Fitting an antibody to a YHS domain-containing protein

How can an antibody hold a surface that mixes opposite charges, small polar groups and oily side chains? That is the problem posed by this site on a YHS domain-containing protein from Verrucomicrobiota. Binding strips water from both partners, so polar groups need new partners and nonpolar ones need a close fit. All structures and binding effects here come from computation, and none has been measured.

The target, possibly one domain of the full protein: MKFLTLLATILAPLSLNAADAKPAYPLTTCLVSGEKLGGMGAPYVFTYEGREIQLCCEHCKATFEKNPAKYLKVLDNAGKTH

The starting antibody Fv: VH: EVQLQESGPSLVKPSQTLSLTCSVTGDSKSFVRWSWIRKFPGNKLEYMGYILYNGDIYYHPSLKSRISITRDTSKNQHYLQLSSVTTEDTATYYCANVLIGYWGEGTLVTVSA VL: DIVLTQSPATLSVTPGDSVSLSCRASQSIDDDLHWYQQKSHESPRLLIKYATTRMSGIPSRFSGSGSGTDFTLSINSVETEDFGMYFCQQEYQNQFTFGGGTKLEIK

Antibody residues carry H: or L: for the heavy or light chain, and target residues have no prefix. Numbering is sequential along each chain and follows no antibody scheme. The site includes a loop running from Val32 to Lys36, where Glu35 and Lys36 set opposite charges side by side. It also takes in strand residue Thr29, loop residues Met40 and Cys57, and helical His59 and Thr63. Each design is compared with the working design, the best so far, which begins as the starting antibody.

Might the L:Y50L variant be expected to bind the target more poorly? Yes, poorer binding is expected. L:Tyr50, in CDR-L2, rests against Thr29 and Lys36 and hydrogen bonds to the Lys36 backbone. With leucine there, the complex cannot be placed with confidence. A plausible reading is that this position needs a polar group to engage Lys36, which a hydrocarbon side chain cannot supply. Tyrosine stays.

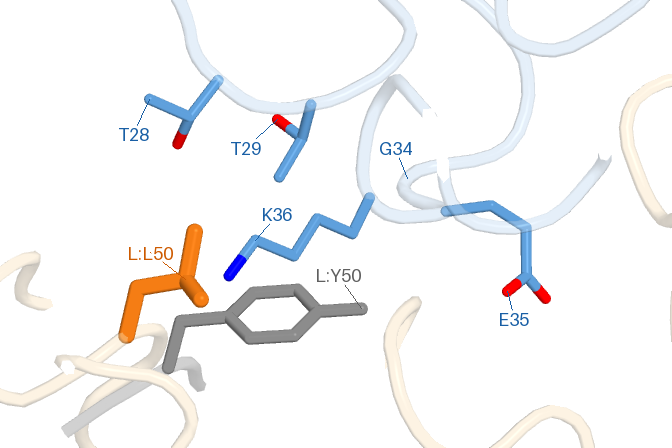
The L:Y50L edit beside Thr29, Gly34, Glu35 and Lys36, with the old side chain in gray, the new one in orange and target residues in blue. Each close-up shows one of several predicted models, with close polar atoms joined by dashes; a bond that most other predictions lack is treated as absent in the text.

Does H:F31H make this antibody a better binder? No, a worse one is predicted. H:Phe31, in CDR-H1, only grazes His59, yet the histidine variant yields no reliable bound arrangement. So faint a contact does not explain the result. The large nonpolar ring may instead support the antibody's own loop, a job that a smaller, polar ring could do less well. The edit is dropped.

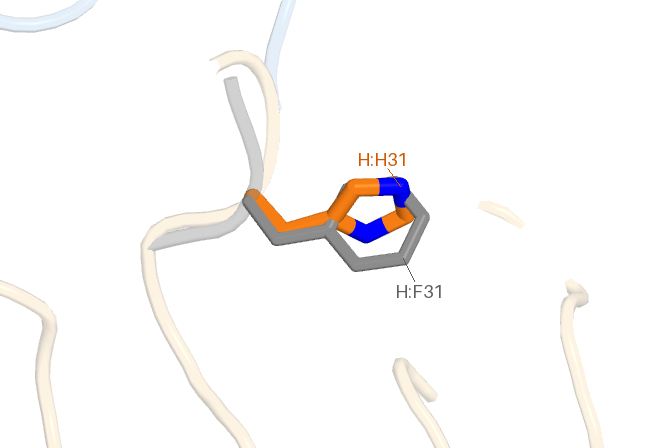
The H:F31H edit, with no target residue close enough to be drawn.

If the H:K29S variant were made, would it lose its grip on the target? No, its grip is predicted to tighten greatly. H:Lys29, in CDR-H1, makes a backbone hydrogen bond to His59. Serine makes one to Thr63 instead, and neighboring H:Ser30, which began against Thr63, gains contact with Val32. Replacing a long, charged side chain with a small one seems to let the loop settle differently against the target. This becomes the working design.

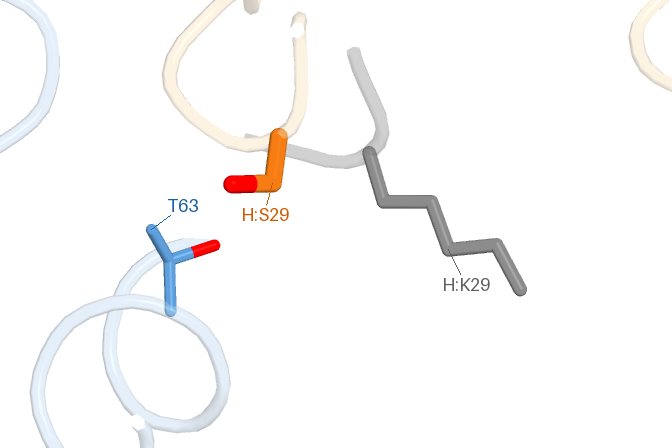
The H:K29S edit beside Thr63.

What happens to binding if we go with H:F31L? In the model, it gets weaker. Leucine gives up phenylalanine's glancing touch on His59 and finds no lasting contact of its own. Since aromatic histidine and nonpolar leucine both fall short, this CDR-H1 position may need phenylalanine's combination of size, flatness and oiliness, perhaps to shape the loop. H:Phe31 is retained.

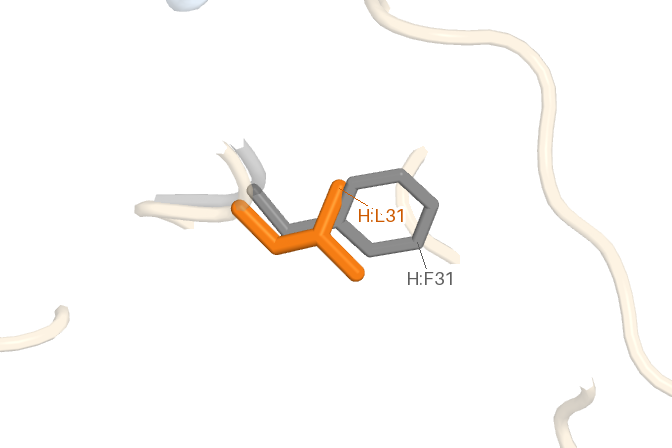
The H:F31L edit, with no target residue near enough to appear.

Is H:S30Y likely to be harmful to binding? Yes, it is predicted to be. Tyrosine lies against Val32 just as serine does, but over in CDR-H3, H:Leu99 loses its contact with Gly34. The bulky ring gains no new partner and may nudge the antibody out of its seat on the target loop. The working design keeps serine.

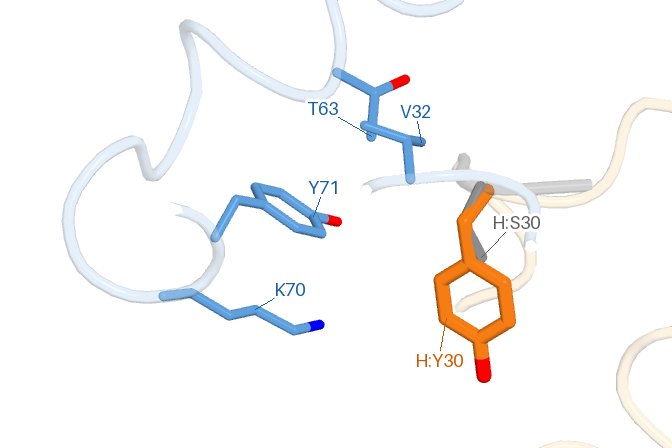
The H:S30Y edit among Val32, Thr63, Lys70 and Tyr71.

Might the H:R33M variant be expected to bind more poorly? Yes, far poorer binding is expected. H:Arg33, in CDR-H1, forms a salt bridge with Glu35. Methionine is also long and flexible but has no charge, and with it no dependable complex emerges. The likely cause is that the Glu35 carboxylate, hemmed in by the antibody, is left without its positive partner. Arginine remains.

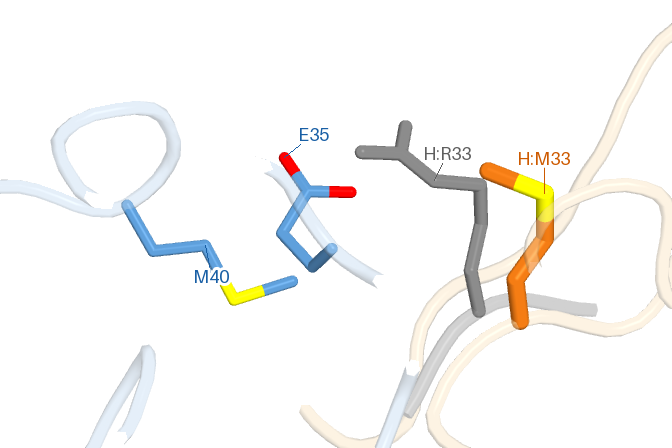
The H:R33M edit beside Glu35 and Met40.

Does L:Y50D make for a better binder? No, it is predicted to be about the same. Aspartate trades tyrosine's contacts with Thr29 and Lys36, including the backbone hydrogen bond, for a salt bridge to Lys36. Elsewhere H:Ser29 gains contact with Thr63, while H:Leu99 parts from Gly34 and H:Ile100 from Ser33. The gains and losses appear to cancel. Read alongside leucine, this suggests that a polar link to Lys36 matters and can take more than one form. The working design keeps tyrosine.

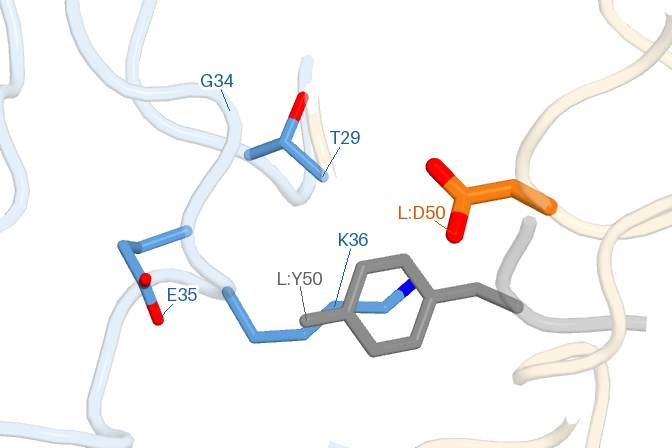
The L:Y50D edit beside Thr29, Gly34, Glu35 and Lys36.

If the H:Y53G variant were made, would its grip loosen? Yes, and by a large margin in the prediction. H:Tyr53, in CDR-H2, lays its ring against Cys57 and His59. Glycine removes the whole side chain, and the model no longer settles on a trustworthy binding position. The ring probably supplies a broad surface well suited to sulfur and to another ring, and glycine may also make the loop floppier. The edit is set aside.

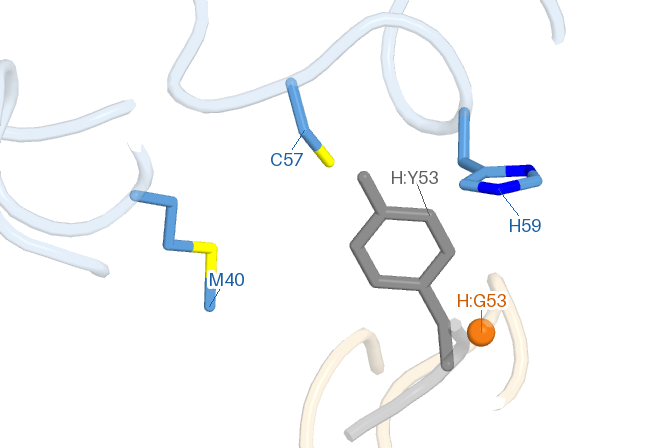
The H:Y53G edit near Met40, Cys57 and His59.

What happens to binding with L:N94Y? Very little; the prediction is roughly unchanged. L:Asn94, in CDR-L3, hydrogen bonds to the backbone of Gly39, whereas tyrosine merely brushes that residue. A hydrogen bond near the edge of an interface competes with water and often contributes little, which may be the case here. Asparagine stays.

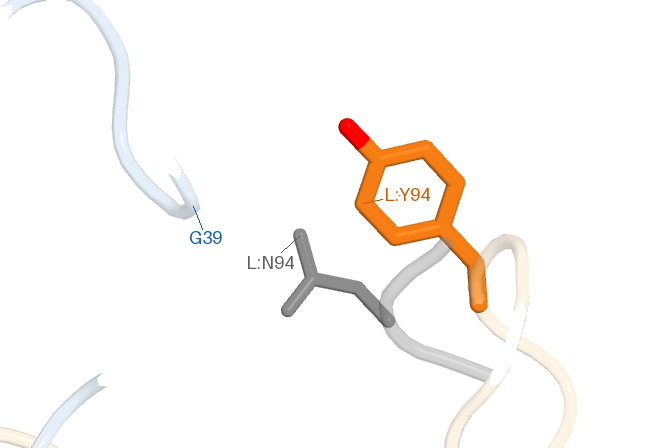
The L:N94Y edit beside Gly39.

Is H:I100L likely to harm binding? No, it is predicted to be beneficial. Both isoleucine and leucine at this CDR-H3 position sit against Ser33, so the contacts alone do not account for the difference. The two are equal in size, but leucine branches one carbon farther from the backbone, which may allow an easier fit against the target loop. H:Leu100 joins H:Ser29 in the working design.

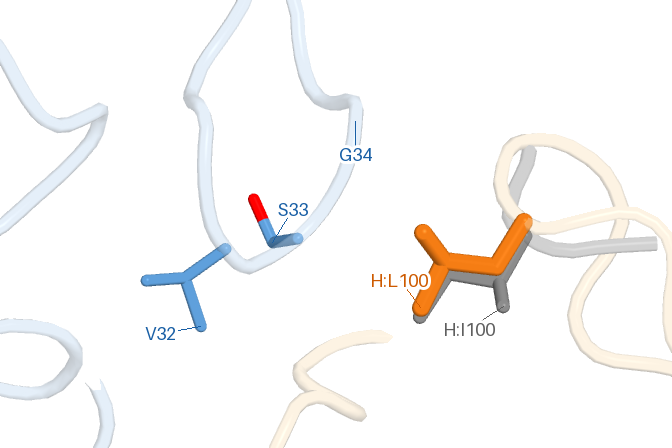
The H:I100L edit beside Val32, Ser33 and Gly34.

Might H:S30V be expected to weaken binding? Yes, weaker binding is expected. Valine keeps serine's contact with Val32, and pairing two valines might look attractive, but it brings no new partner. Valine is much smaller than tyrosine, so ring bulk cannot be the only difficulty at this position. Losing a hydroxyl close to the backbone may also matter. Serine is kept.

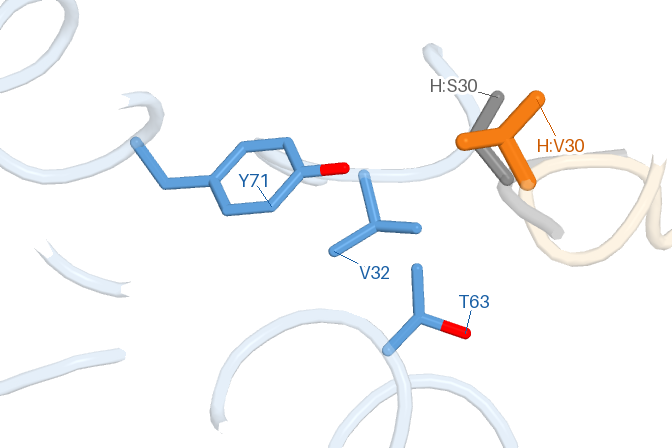
The H:S30V edit among Val32, Thr63 and Tyr71.

Does H:S30F make this a better binder? No, the model makes it a worse one. Phenylalanine also touches Val32, leaving the contacts without an obvious explanation. It resembles tyrosine in bulk and valine in lacking a hydroxyl, and its outcome fits the idea that extra nonpolar surface is unhelpful in this part of CDR-H1. The working design is unchanged.

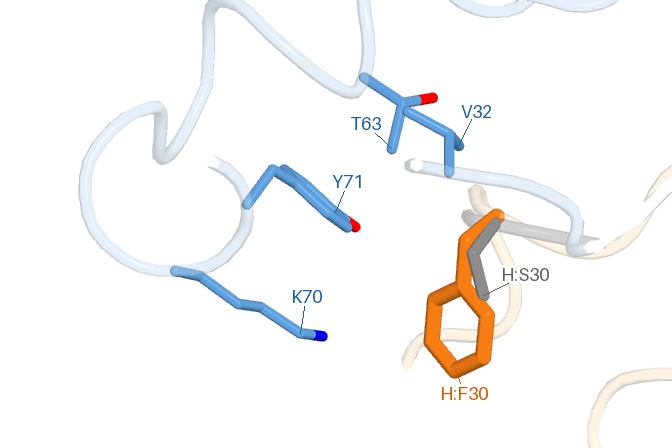
The H:S30F edit among Val32, Thr63, Lys70 and Tyr71.

If the H:S30T variant were made, would it lose grip? No, its predicted grip stays about the same. Threonine meets Val32 as serine does. It has nearly the shape of valine, with a hydroxyl in place of one methyl, so the comparison points to a preference for a small side chain bearing a hydroxyl. No hydrogen bond from that group to the target is seen, so it may serve the loop itself or face water. With nothing gained, serine remains.

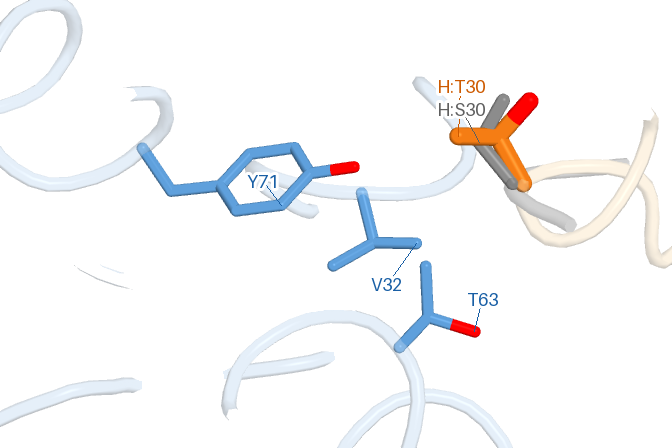
The H:S30T edit among Val32, Thr63 and Tyr71.

What happens to binding if we choose H:Y53F? It is computed to be roughly unchanged. Phenylalanine covers Cys57 and His59 just as tyrosine does. Removing only the hydroxyl has little effect, whereas removing the whole side chain is very costly, so the ring appears to do the work at this CDR-H2 position. The working design keeps tyrosine.

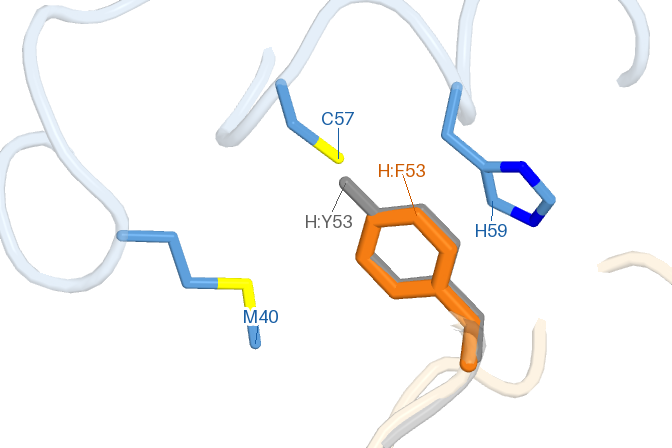
The H:Y53F edit near Met40, Cys57 and His59.

Is H:D56K likely to be harmful to binding? No, the prediction is neutral. Neither aspartate nor lysine at this CDR-H2 position holds a persistent contact with the target. Even a charge reversal can pass unnoticed when the side chain has no partner across the interface and presumably stays surrounded by water. The edit is not carried forward.

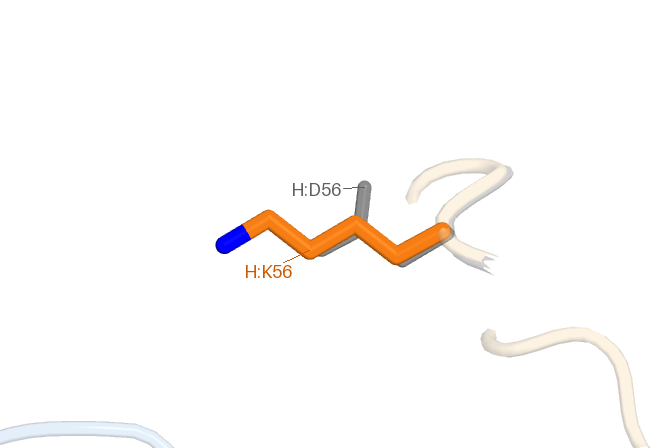
The H:D56K edit, with no target residue within drawing distance.

Might the H:S29I variant be expected to bind more poorly? Yes, much poorer binding is expected. The backbone hydrogen bond moves from Thr63 back to His59, as with the original lysine, and H:Ser30 loses Val32. H:Arg33 gains some contact with Glu35, evidently too little to compensate. Since uncharged isoleucine recreates lysine's arrangement, serine's advantage probably lies in being small and polar, beyond simply lacking a charge. H:Ser29 stays.

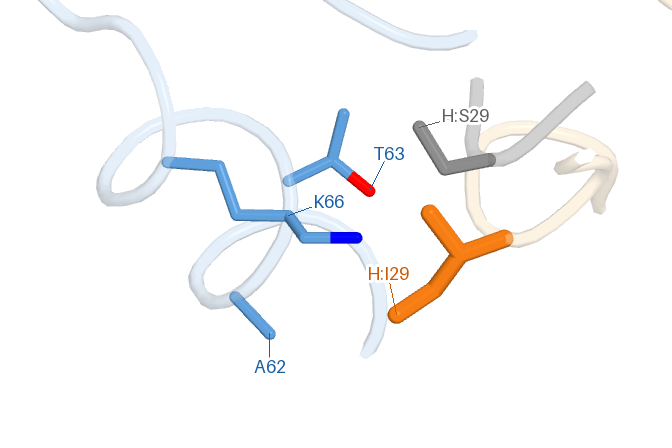
The H:S29I edit beside Ala62, Thr63 and Lys66.

The best design overall carries H:K29S and H:I100L. It is predicted to bind far better than the starting antibody, although its modelled interface is only moderately certain.

Its sequence is: VH: EVQLQESGPSLVKPSQTLSLTCSVTGDSSSFVRWSWIRKFPGNKLEYMGYILYNGDIYYHPSLKSRISITRDTSKNQHYLQLSSVTTEDTATYYCANVLLGYWGEGTLVTVSA VL: DIVLTQSPATLSVTPGDSVSLSCRASQSIDDDLHWYQQKSHESPRLLIKYATTRMSGIPSRFSGSGSGTDFTLSINSVETEDFGMYFCQQEYQNQFTFGGGTKLEIK

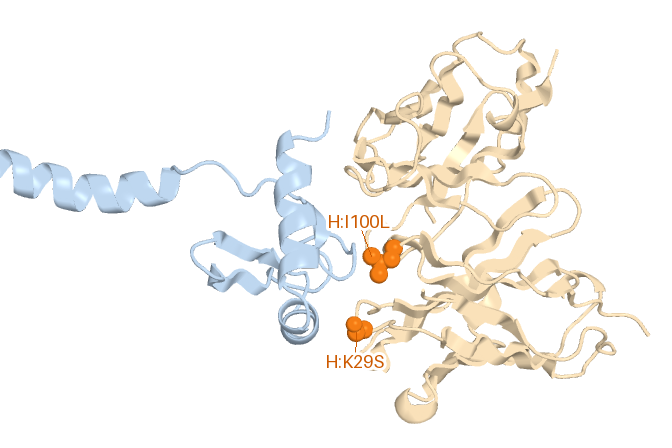
The whole final complex, with the target in pale blue, the antibody in pale orange and the side chains that differ from the start as orange spheres.

What does this target want from a binder? The predictions favor a positive partner for Glu35, supplied by H:Arg33, and an aromatic ring at H:53, either tyrosine or phenylalanine, against Cys57 and His59. At L:50 they favor a polar partner for Lys36, with tyrosine and aspartate about equal. In CDR-H1 they favor serine at H:29, bonding through the backbone to Thr63, serine or threonine at H:30 beside Val32, and phenylalanine at H:31. Against Ser33, leucine is preferred to isoleucine at H:100.

Other modelled contacts complete the interface but are untested by edits. L:Asp31 and L:Asp32 form salt bridges with Lys36, H:Val32 and H:Leu52 meet Met40, H:Leu99 lies along Gly34 and Glu35, and framework residue L:Lys49 touches Thr29 and hydrogen bonds to the Gly34 backbone. H:56 and L:94 each tolerate the one substitution tried.

The predictions argue most strongly against removing the charge at H:33, deleting the ring at H:53 or putting a larger residue such as lysine or isoleucine at H:29. They also disfavor rings or valine at H:30, histidine or leucine at H:31, and leucine at L:50.